# Mutating a minibinder against a CENP-V/GFA domain-containing protein

Our target is a CENP-V/GFA domain-containing protein from Pleosporales.

The target sequence: MSSTPETKPDSEVSESIQAPAAADTTIEAYGSCLCRAIIFTLTGAPLNTVLCHCSNCGHASGVGFMANSFYAADQLQIKSQPSSTLKTYIDTNTDSGAVLQRQFCGDCGSPLFTRNEKMEGFVVVCSGALEREMGREWKPAMELWCKGRRGWVPEIEGTKMFEEMF

The starting binder: NRLEELKRQFRAIRDSDDEDQDEAIEEFLQSMQAYGMFMNGPPRDFFDEDITEEEFRRVLALIVRRLRARQ

Predicted starting complex, target first:
Amino acid sequence: MSSTPETKPDSEVSESIQAPAAADTTIEAYGSCLCRAIIFTLTGAPLNTVLCHCSNCGHASGVGFMANSFYAADQLQIKSQPSSTLKTYIDTNTDSGAVLQRQFCGDCGSPLFTRNEKMEGFVVVCSGALEREMGREWKPAMELWCKGRRGWVPEIEGTKMFEEMF
Amino acid sequence: NRLEELKRQFRAIRDSDDEDQDEAIEEFLQSMQAYGMFMNGPPRDFFDEDITEEEFRRVLALIVRRLRARQ
Repeated sequence: MSSTPETKPDSEVSESIQAPAAADTTIEAYGSCLCRAIIFTLTGAPLNTVLCHCSNCGHASGVGFMANSFYAADQLQIKSQPSSTLKTYIDTNTDSGAVLQRQFCGDCGSPLFTRNEKMEGFVVVCSGALEREMGREWKPAMELWCKGRRGWVPEIEGTKMFEEMF
Repeated sequence: NRLEELKRQFRAIRDSDDEDQDEAIEEFLQSMQAYGMFMNGPPRDFFDEDITEEEFRRVLALIVRRLRARQ
């Protein structure tokens, strides 16, 4: 039983005003940091997938660009982070003037999520942290700040490319 | 210029009483994607005497709902 019978209080109605046909959330992905202390799930498809070639993304990833998947914040659930292992670096040195919260594993250093206070309701997931087939089949739809693409990195076929951002 | 066009698109959504804003939202969404706003947020000087952060949060909530409905 459900535990409690659906004593369906009216409060359920107010919460679900805009979701009578909730988005299809049957697709799930799993991800983790290198040491697997932090484990997360994602429901539904990403809202967008991007490679960013800007300098800050290159430094944050250590590889010269960052592969990012954009999600609505409620698509992400952090299933495990023992001892508050997830740490946050507040990045205020951005070209846009935005304040970014770059979240990473404090034990192994893996970058995992980025949040932007001005973009409430969104979270950016580092696509390199996706497990199994979702990570293997991941592909960007866009490339941003292509003027910063390192010379050894080829253009990805099929992406929409932008030289700069705002 | 690009900032002023972005603000025009935003105001079109903010100021509409129309429940059917799909075309305006799609136009603004394309601009947001093209200029990297999902990662970097709105450009410098997007907020001014006319455009506030609270209004932006409301419009973002509309966009999130629309994007989730496409799934």

Every structure and binding effect we discuss is a computational prediction, and none has been measured.

## G36F/R57Y/V64Q

Our first candidate carries G36F/R57Y/V64Q. In the starting binder, our baseline, Gly36 grazes the target's Leu144 and Met165, Arg57 forms a salt bridge with its Glu120, and Val64 rests against its Phe122.

Next to the baseline, this variant is predicted to bind far worse. No reliable bound arrangement emerges, so we have no new contacts to inspect. Removing a charge pair while putting a polar group beside an aromatic ring could be costly, but we cannot separate the mutations. We keep the starting design.

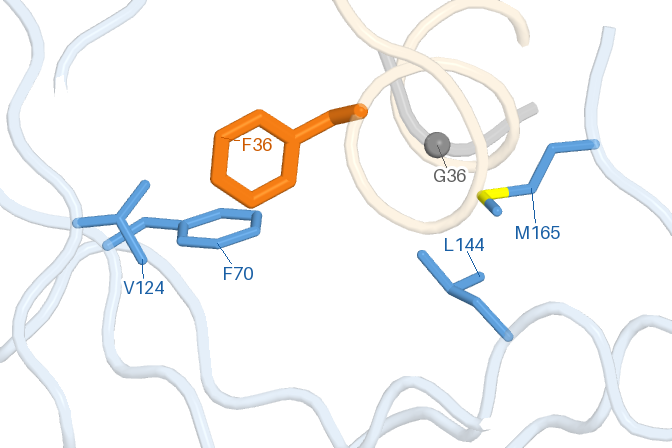
G36F, overlaid on the earlier pose near the target's Phe70, Val124, Leu144 and Met165, with the old side chain gray, the new one orange and target residues blue. These views use one predicted model apiece and draw its polar contacts as dashes; the description keeps to bonds found in a majority of the models.

## Q71N

Now Q71N shortens the binder's last residue, which hydrogen-bonds to the target's Gln75 and Ala45 backbone.

If we made this mutation, binding would probably be about the same. Asn71 only brushes those residues, so the hydrogen bonds seem to contribute little, as is common at a flexible chain end. Gln71 stays.

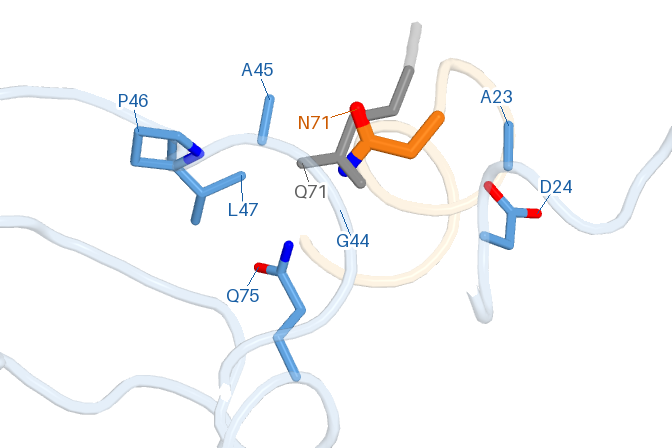
Q71N beside the target's Ala23, Asp24, Ala45 and Gln75.

## D20E/M32V/F38M

Consider D20E/M32V/F38M. The binder's Asp20 has no lasting target contact, Met32 skims the target's Met119, and Phe38, in helix 3, lies against the target's Phe70 and Phe122.

With these mutations, the binder is expected to bind more tightly. Glu20 and Val32 make no consistent contact, while Met38 keeps both aromatic partners and adds the target's Leu47. A flexible methionine may follow this hydrophobic surface well, though its effect is not isolated. This candidate becomes the baseline.

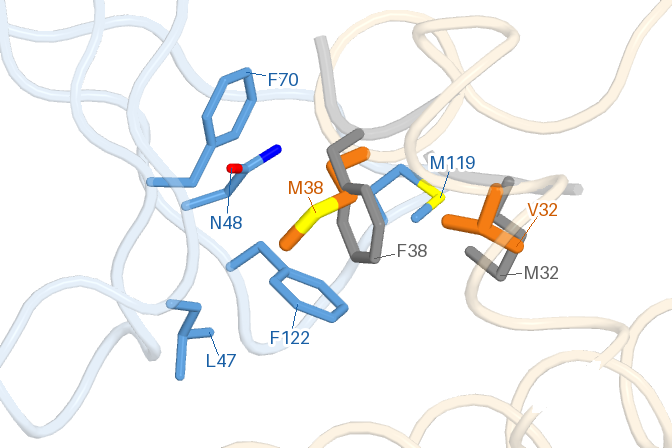
F38M and M32V with the target's Leu47, Asn48, Phe70, Met119 and Phe122.

## G36A/M37F/L67V

In G36A/M37F/L67V, we change the binder's Gly36, near the target's Leu144 and Met165, along with Met37 and Leu67, which touch the target's Phe166 and Leu47 respectively.

The predicted outcome, against the baseline, is a loss. The binder shifts: Ala36 meets the target's Met165 and Phe166, Phe37 moves to Met119, and Val67 still reaches Leu47. The rearranged helix 3 may fit less well, or valine may be a poorer partner in helix 4. We carry none forward.

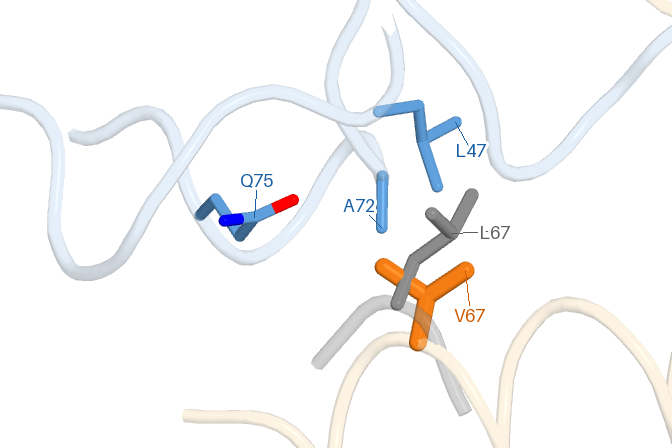
L67V near the target's Leu47, Ala72 and Gln75, with the old binder overlaid on the new pose.

## F56Y/Q71N

F56Y/Q71N adds a hydroxyl to the binder's Phe56, which leans on the target's Met119, and again shortens Gln71, hydrogen-bonded to the target's Ala45 backbone.

The modelled interface is plausibly as stable as before. Tyr56 lies along the target's Lys118 and hydrogen-bonds to its backbone, while Asn71 lets go. The new bond may merely offset the lost Met119 contact. The baseline stands.

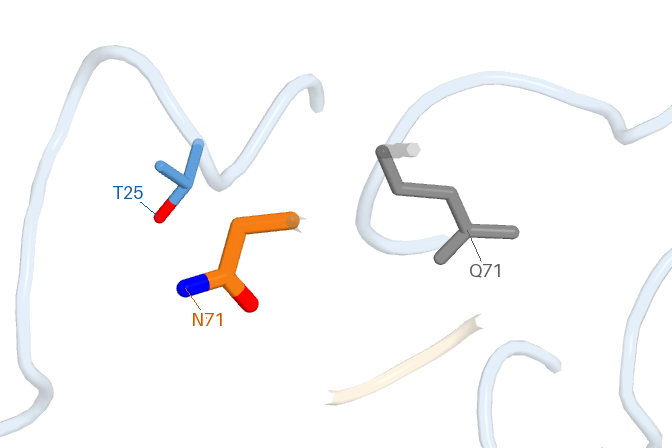
Q71N near the target's Thr25, with the old binder superimposed on the new pose.

## Q33M/M38F

Q33M/M38F replaces the binder's Gln33, which touches the target's Met142, and restores phenylalanine where Met38 contacts the target's Leu47, Phe70 and Phe122.

This pair probably makes no real difference to binding. Met33 spreads onto the target's Leu47 and Asn48. Phe38 leaves Leu47 but gains Met119 and a backbone hydrogen bond to Asn116. Either Met33 compensates, or position 38 accepts both hydrophobic side chains equally, so we should be wary of crediting Met38 for the earlier gain. We retain Gln33 and Met38.

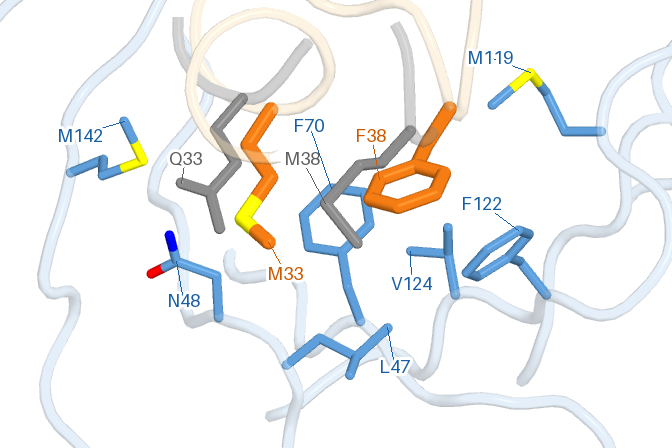
M38F and Q33M among the target's Leu47, Asn48, Phe70, Phe122 and Met142.

## Y35F/M37V/L67V

Take Y35F/M37V/L67V. The binder's Tyr35 and Met37 both contact the target's Phe166, and Leu67 contacts its Leu47.

Compared with the baseline, this variant is predicted to bind worse. The pose moves, taking Phe35 to the target's Val50, Leu144 and Met165, and Val37 to Met119; Val67 remains on Leu47. Valine is short and poorly suited to helices, which may matter at either position. We set this candidate aside.

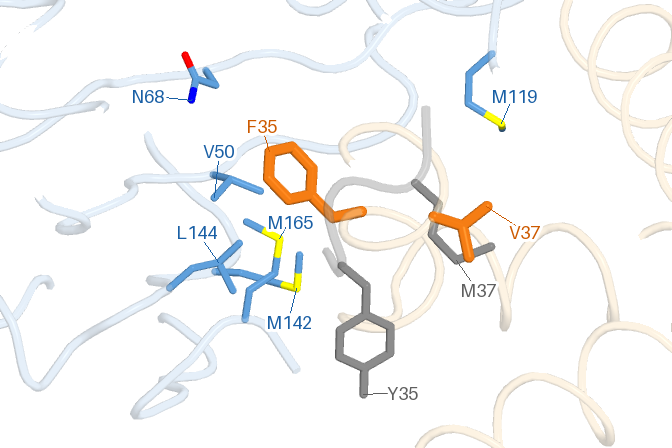
Y35F and M37V near the target's Val50, Met119, Leu144 and Met165, with the old binder overlaid on the new pose.

## G41D/E53D

G41D/E53D introduces aspartate at the binder's Gly41, a loop residue just grazing the target's Asn116 and Met119, and at Glu53, which pairs with the target's Lys118.

If these mutations were made, binding would probably be severely compromised. The prediction settles on no convincing complex. Aspartate at 41 might restrict the turn or bury a charge, and at 53 it has less reach toward the lysine. Neither is kept.

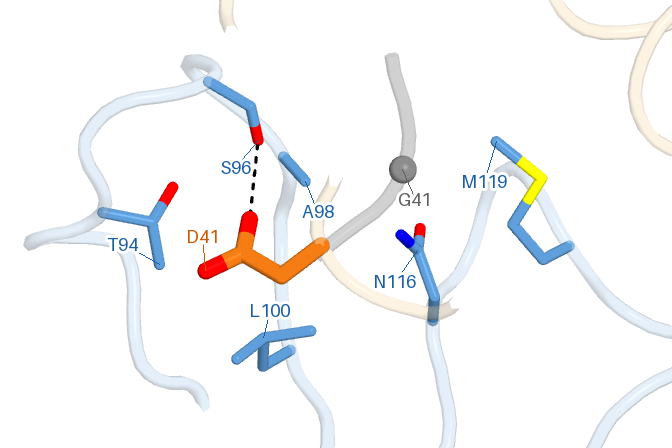
G41D beside the target's Ser96, Ala98, Leu100, Asn116 and Met119.

## S16G

S16G removes the side chain of the binder's Ser16, a loop residue with no regular target contact.

With S16G, the binder is expected to bind about as tightly. Gly16 also stays clear of the target. Some contacts change elsewhere, but extra flexibility here seems unimportant. The baseline is unchanged.

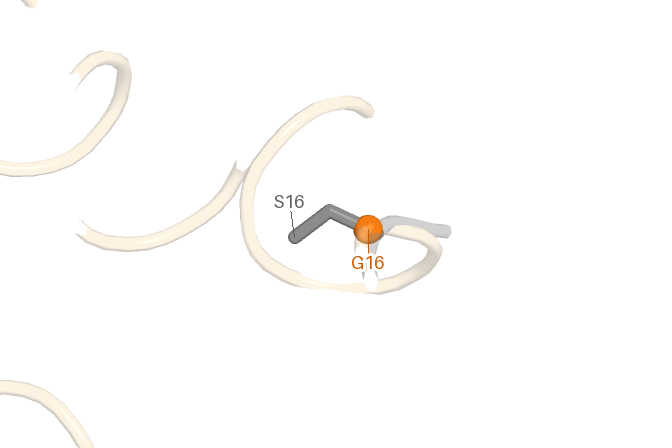
S16G, with the old binder overlaid on the new pose and no target residue near enough to draw.

## G36L

G36L, alone, puts a sizeable side chain where the binder's Gly36 skims the target's Leu144 and Met165.

The computed outcome against the baseline is a wash. Leu36 only lightly touches the target's Leu144 and Phe166. The binder shifts, its Leu29 and Gln30 forming backbone hydrogen bonds with the target's Asn48 as its Gln33 and Ala34 leave Met142 and Phe162. Apparently it can accommodate bulk by moving, so size at 36 need not explain the earlier losses. We keep glycine.

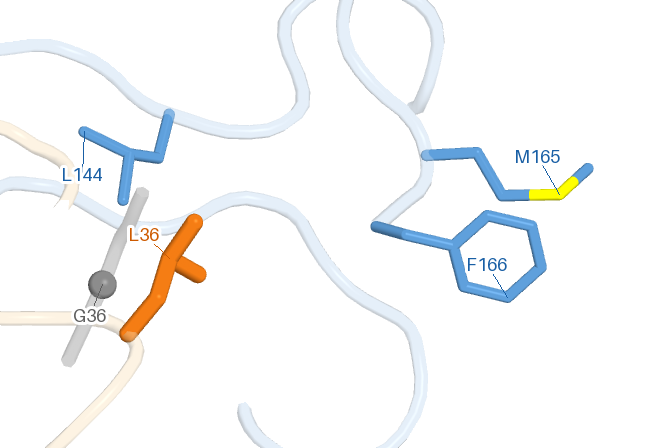
G36L facing the target's Leu144, Met165 and Phe166.

## L6F/Q33E

With L6F/Q33E, we enlarge the binder's Leu6, against the target's Phe166, and add a charge at Gln33, against the target's Met142.

The modelled interface is plausibly less stable. Both new residues keep the old partners, so the contacts explain little. One possibility is that a carboxylate is costly to shield from water beside methionine, where neutral glutamine and methionine are tolerated. We drop both mutations.

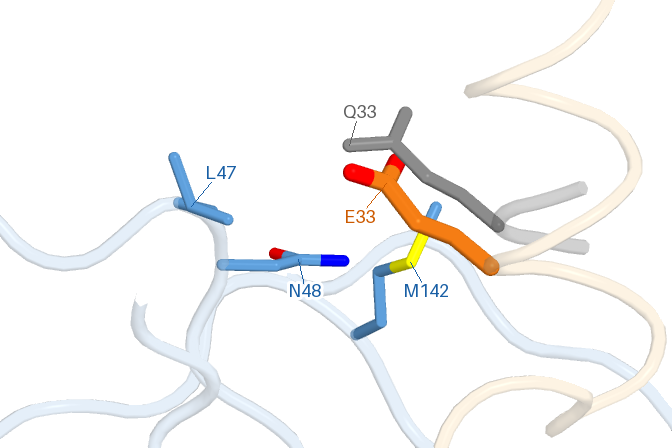
Q33E near the target's Leu47, Asn48 and Met142.

## E53H

E53H changes only the binder's Glu53, the salt-bridge partner of the target's Lys118.

It probably leaves binding much as it was. His53 has no persistent target contact, so the bridge appears dispensable. That points toward Gly41 as the sensitive position in G41D/E53D, though it doesn't prove it. Glu53 remains.

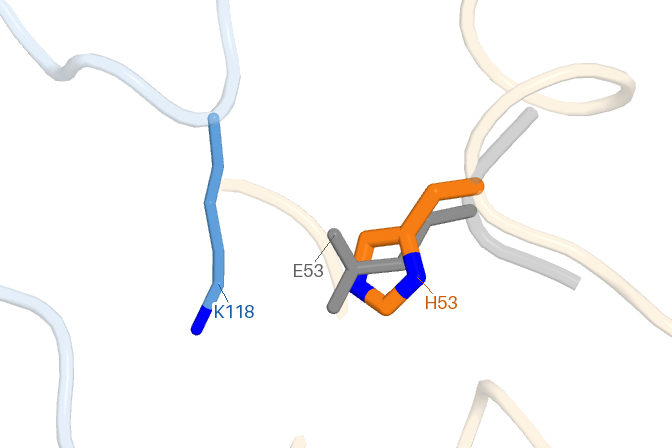
E53H next to the target's Lys118.

## Y35A/N40H

Y35A/N40H trims the binder's Tyr35, which contacts the target's Phe166, and replaces Asn40, which has a backbone hydrogen bond to the target's Asn116.

Next to the baseline, this variant is predicted to bind better. The binder resettles, with Ala35 against the target's Phe70 and Leu144, and His40 touching Met165 and making a backbone hydrogen bond to Ser96. The binder's Leu29 and Gln30 now hydrogen-bond at the target's Asn48 and Leu47.

Perhaps removing the ring lets helix 3 sit closer, although the credit belongs to the pair. G36L also brought Leu29 to Asn48 without a gain, so that contact is unlikely to be the whole story. This is our new baseline.

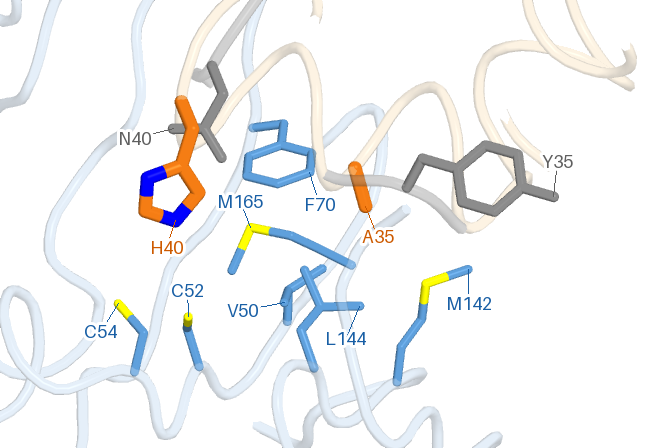
N40H and Y35A with the target's Cys52, Phe70, Leu144 and Met165.

## L6F

We now try L6F alone. In the current pose, the binder's Leu6 makes only glancing contact with the target's Phe166.

If this mutation were made, binding would probably be essentially untouched. Phe6 does reach Phe166 more fully, but this contact seems peripheral. That makes Q33E the likelier cause of the loss with L6F/Q33E, although the pose has since changed. We keep Leu6.

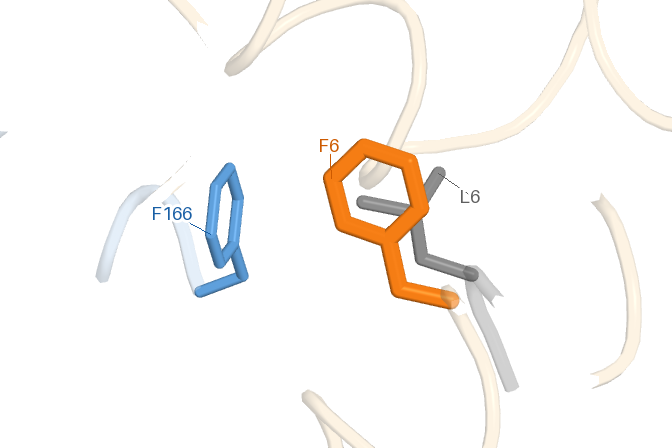
L6F beside the target's Phe166.

## M39S/L60W

M39S/L60W shrinks the binder's Met39, nestled against the target's Cys52, Asn68 and Phe70, and enlarges Leu60, which meets the target's Met119 and Phe122.

With this pair, the binder is expected to bind much less tightly. Ser39 retains only Phe70, Trp60 keeps both partners, and the binder's Leu29 loses the target's Leu47 and Asn48. Serine may leave a cavity, tryptophan may wedge the surfaces apart, or both. The baseline holds.

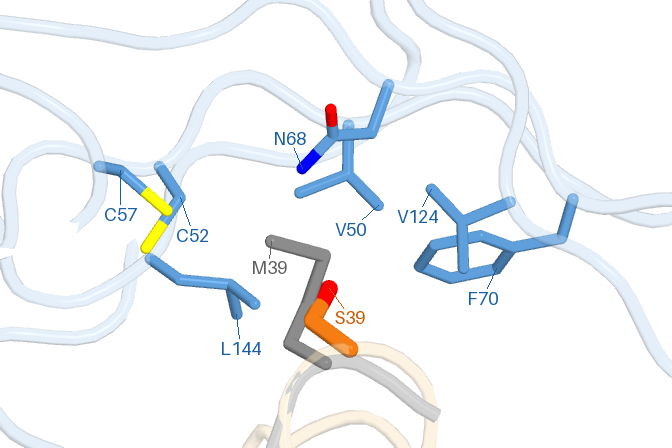
M39S among the target's Val50, Cys52, Asn68, Phe70 and Val124.

## F56L

F56L substitutes a smaller aliphatic side chain for the binder's Phe56, now touching the target's Lys118 and Met119.

The predicted outcome relative to the baseline is a gain. Leu56 keeps only Lys118, but the binder's Met37 now reaches the target's Phe166, and Met38 reaches Val124. Since tyrosine brought no gain earlier, we might infer that shedding the ring lets neighboring residues seat better. We adopt Leu56.

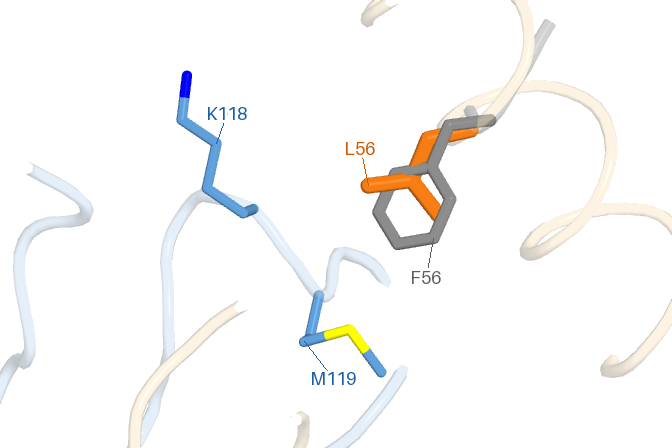
F56L alongside the target's Lys118 and Met119.

## P42T/P43I/L67F

P42T/P43I/L67F alters the binder's loop prolines, Pro42 on the target's Lys118 and Pro43 on its Phe166, together with Leu67 on its Leu47.

The modelled interface is plausibly less stable afterward. Thr42 merely brushes the target, Ile43 switches to Lys118, and Phe67 stays on Leu47. The binder's Met37 and Met38 lose their newly gained contacts. The prolines may hold the loop in a useful shape, though Phe67 could also contribute. We keep the baseline.

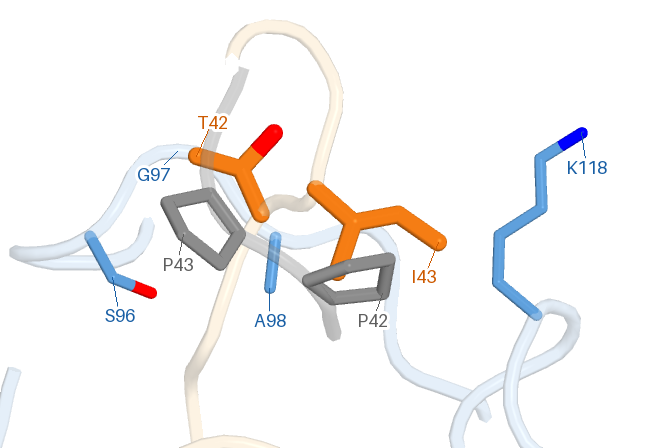
P42T and P43I near the target's Ser96, Ala98 and Lys118, with the old binder overlaid on the new pose.

## I63N

I63N places a polar amide in helix 4, where the binder's Ile63 rests on the target's Phe122.

This mutation probably impairs binding severely. Asn63 loses the contact and the pose shifts, breaking the hydrogen bonds from the binder's Leu29 and Gln30 to the target. The likely explanation is that this position needs a hydrophobic side chain, both to cover Phe122 and perhaps to support the binder's fold. Ile63 stays.

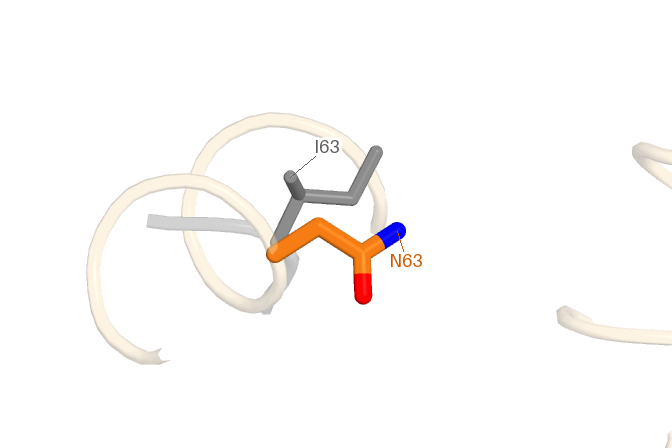
I63N, with the old binder superimposed on the new pose and no target residue close enough to show.

## M37L/R44K/L67R

In M37L/R44K/L67R, we replace the binder's Met37, spanning the target's Met119 and Phe166; Arg44, hydrogen-bonded to the target's Asp95 backbone; and Leu67, against the target's Leu47.

Beside the baseline, this variant is predicted to bind far worse. Leu37 keeps only Met119, Lys44 loses the hydrogen bond, and Arg67 brings a charge up to hydrophobic Leu47. Any of these could hurt, and we carry none forward.

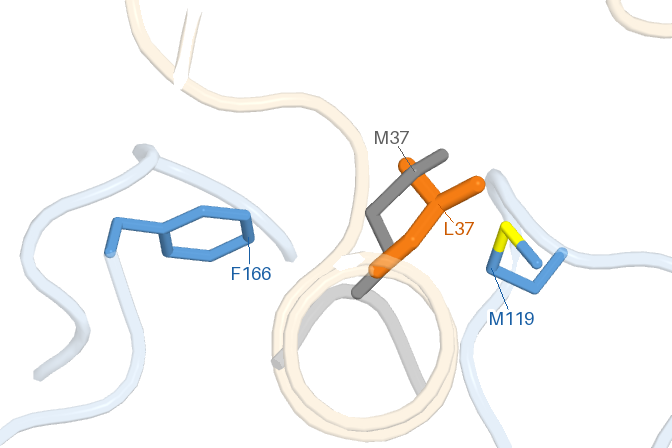
M37L with the target's Met119 and Phe166.

## What the predictions favor

Our best design carries D20E/M32V/Y35A/F38M/N40H/F56L. It is predicted to bind far better than the starting binder, with a confidently modelled interface.

Its sequence: NRLEELKRQFRAIRDSDDEEQDEAIEEFLQSVQAAGMMMHGPPRDFFDEDITEEELRRVLALIVRRLRARQ

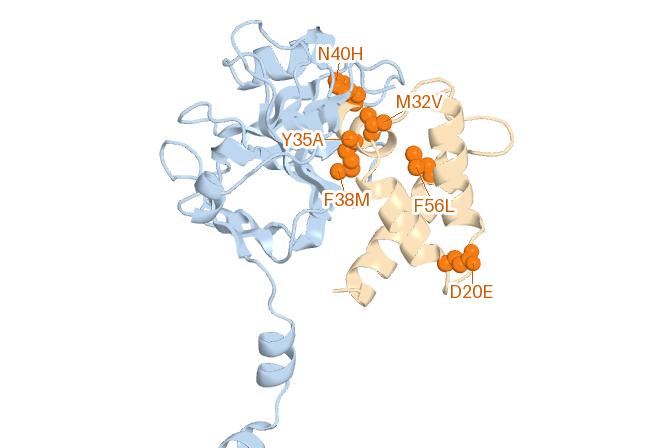
The final complex, with the target pale blue, the binder pale orange and side chains that differ from the start as orange spheres.

The predictions favor a hydrophobic center built from the binder's helices 3 and 4. In helix 3, Met37 bridges the target's Met119 and Phe166, Met38 covers Phe70, Met119, Phe122 and Val124, and Met39 reaches Cys52, Asn68 and Phe70. Phenylalanine also appears acceptable at 38. In helix 4, the binder's Leu60, Ile63 and Val64 surround the target's Phe122, while Leu67 covers its Leu47. Medium-sized aliphatic side chains suit these positions, with the clearest evidence at 63.

Bigger is not always favored: the models prefer leucine to phenylalanine at binder position 56, and a small Ala35 when paired with His40. Around the edge, the binder's Leu29, Gln30 and Arg44 hydrogen-bond to the target, while Arg2, Glu53, Arg57 and Arg68 pair with the target's Glu164, Lys118, Glu120 and Asp74. The Glu53 bridge looks optional, and the mutations tried at binder positions 6, 16, 36 and 71 change little on their own.

Above all, the predictions argue against a polar residue at binder position 63. More tentatively, since these mutations came in groups, they discourage a negative charge at 33 or 41, serine at 39, tryptophan at 60, polar or charged residues at 64 and 67, and replacing Met37, Leu67 or the prolines at 42 and 43.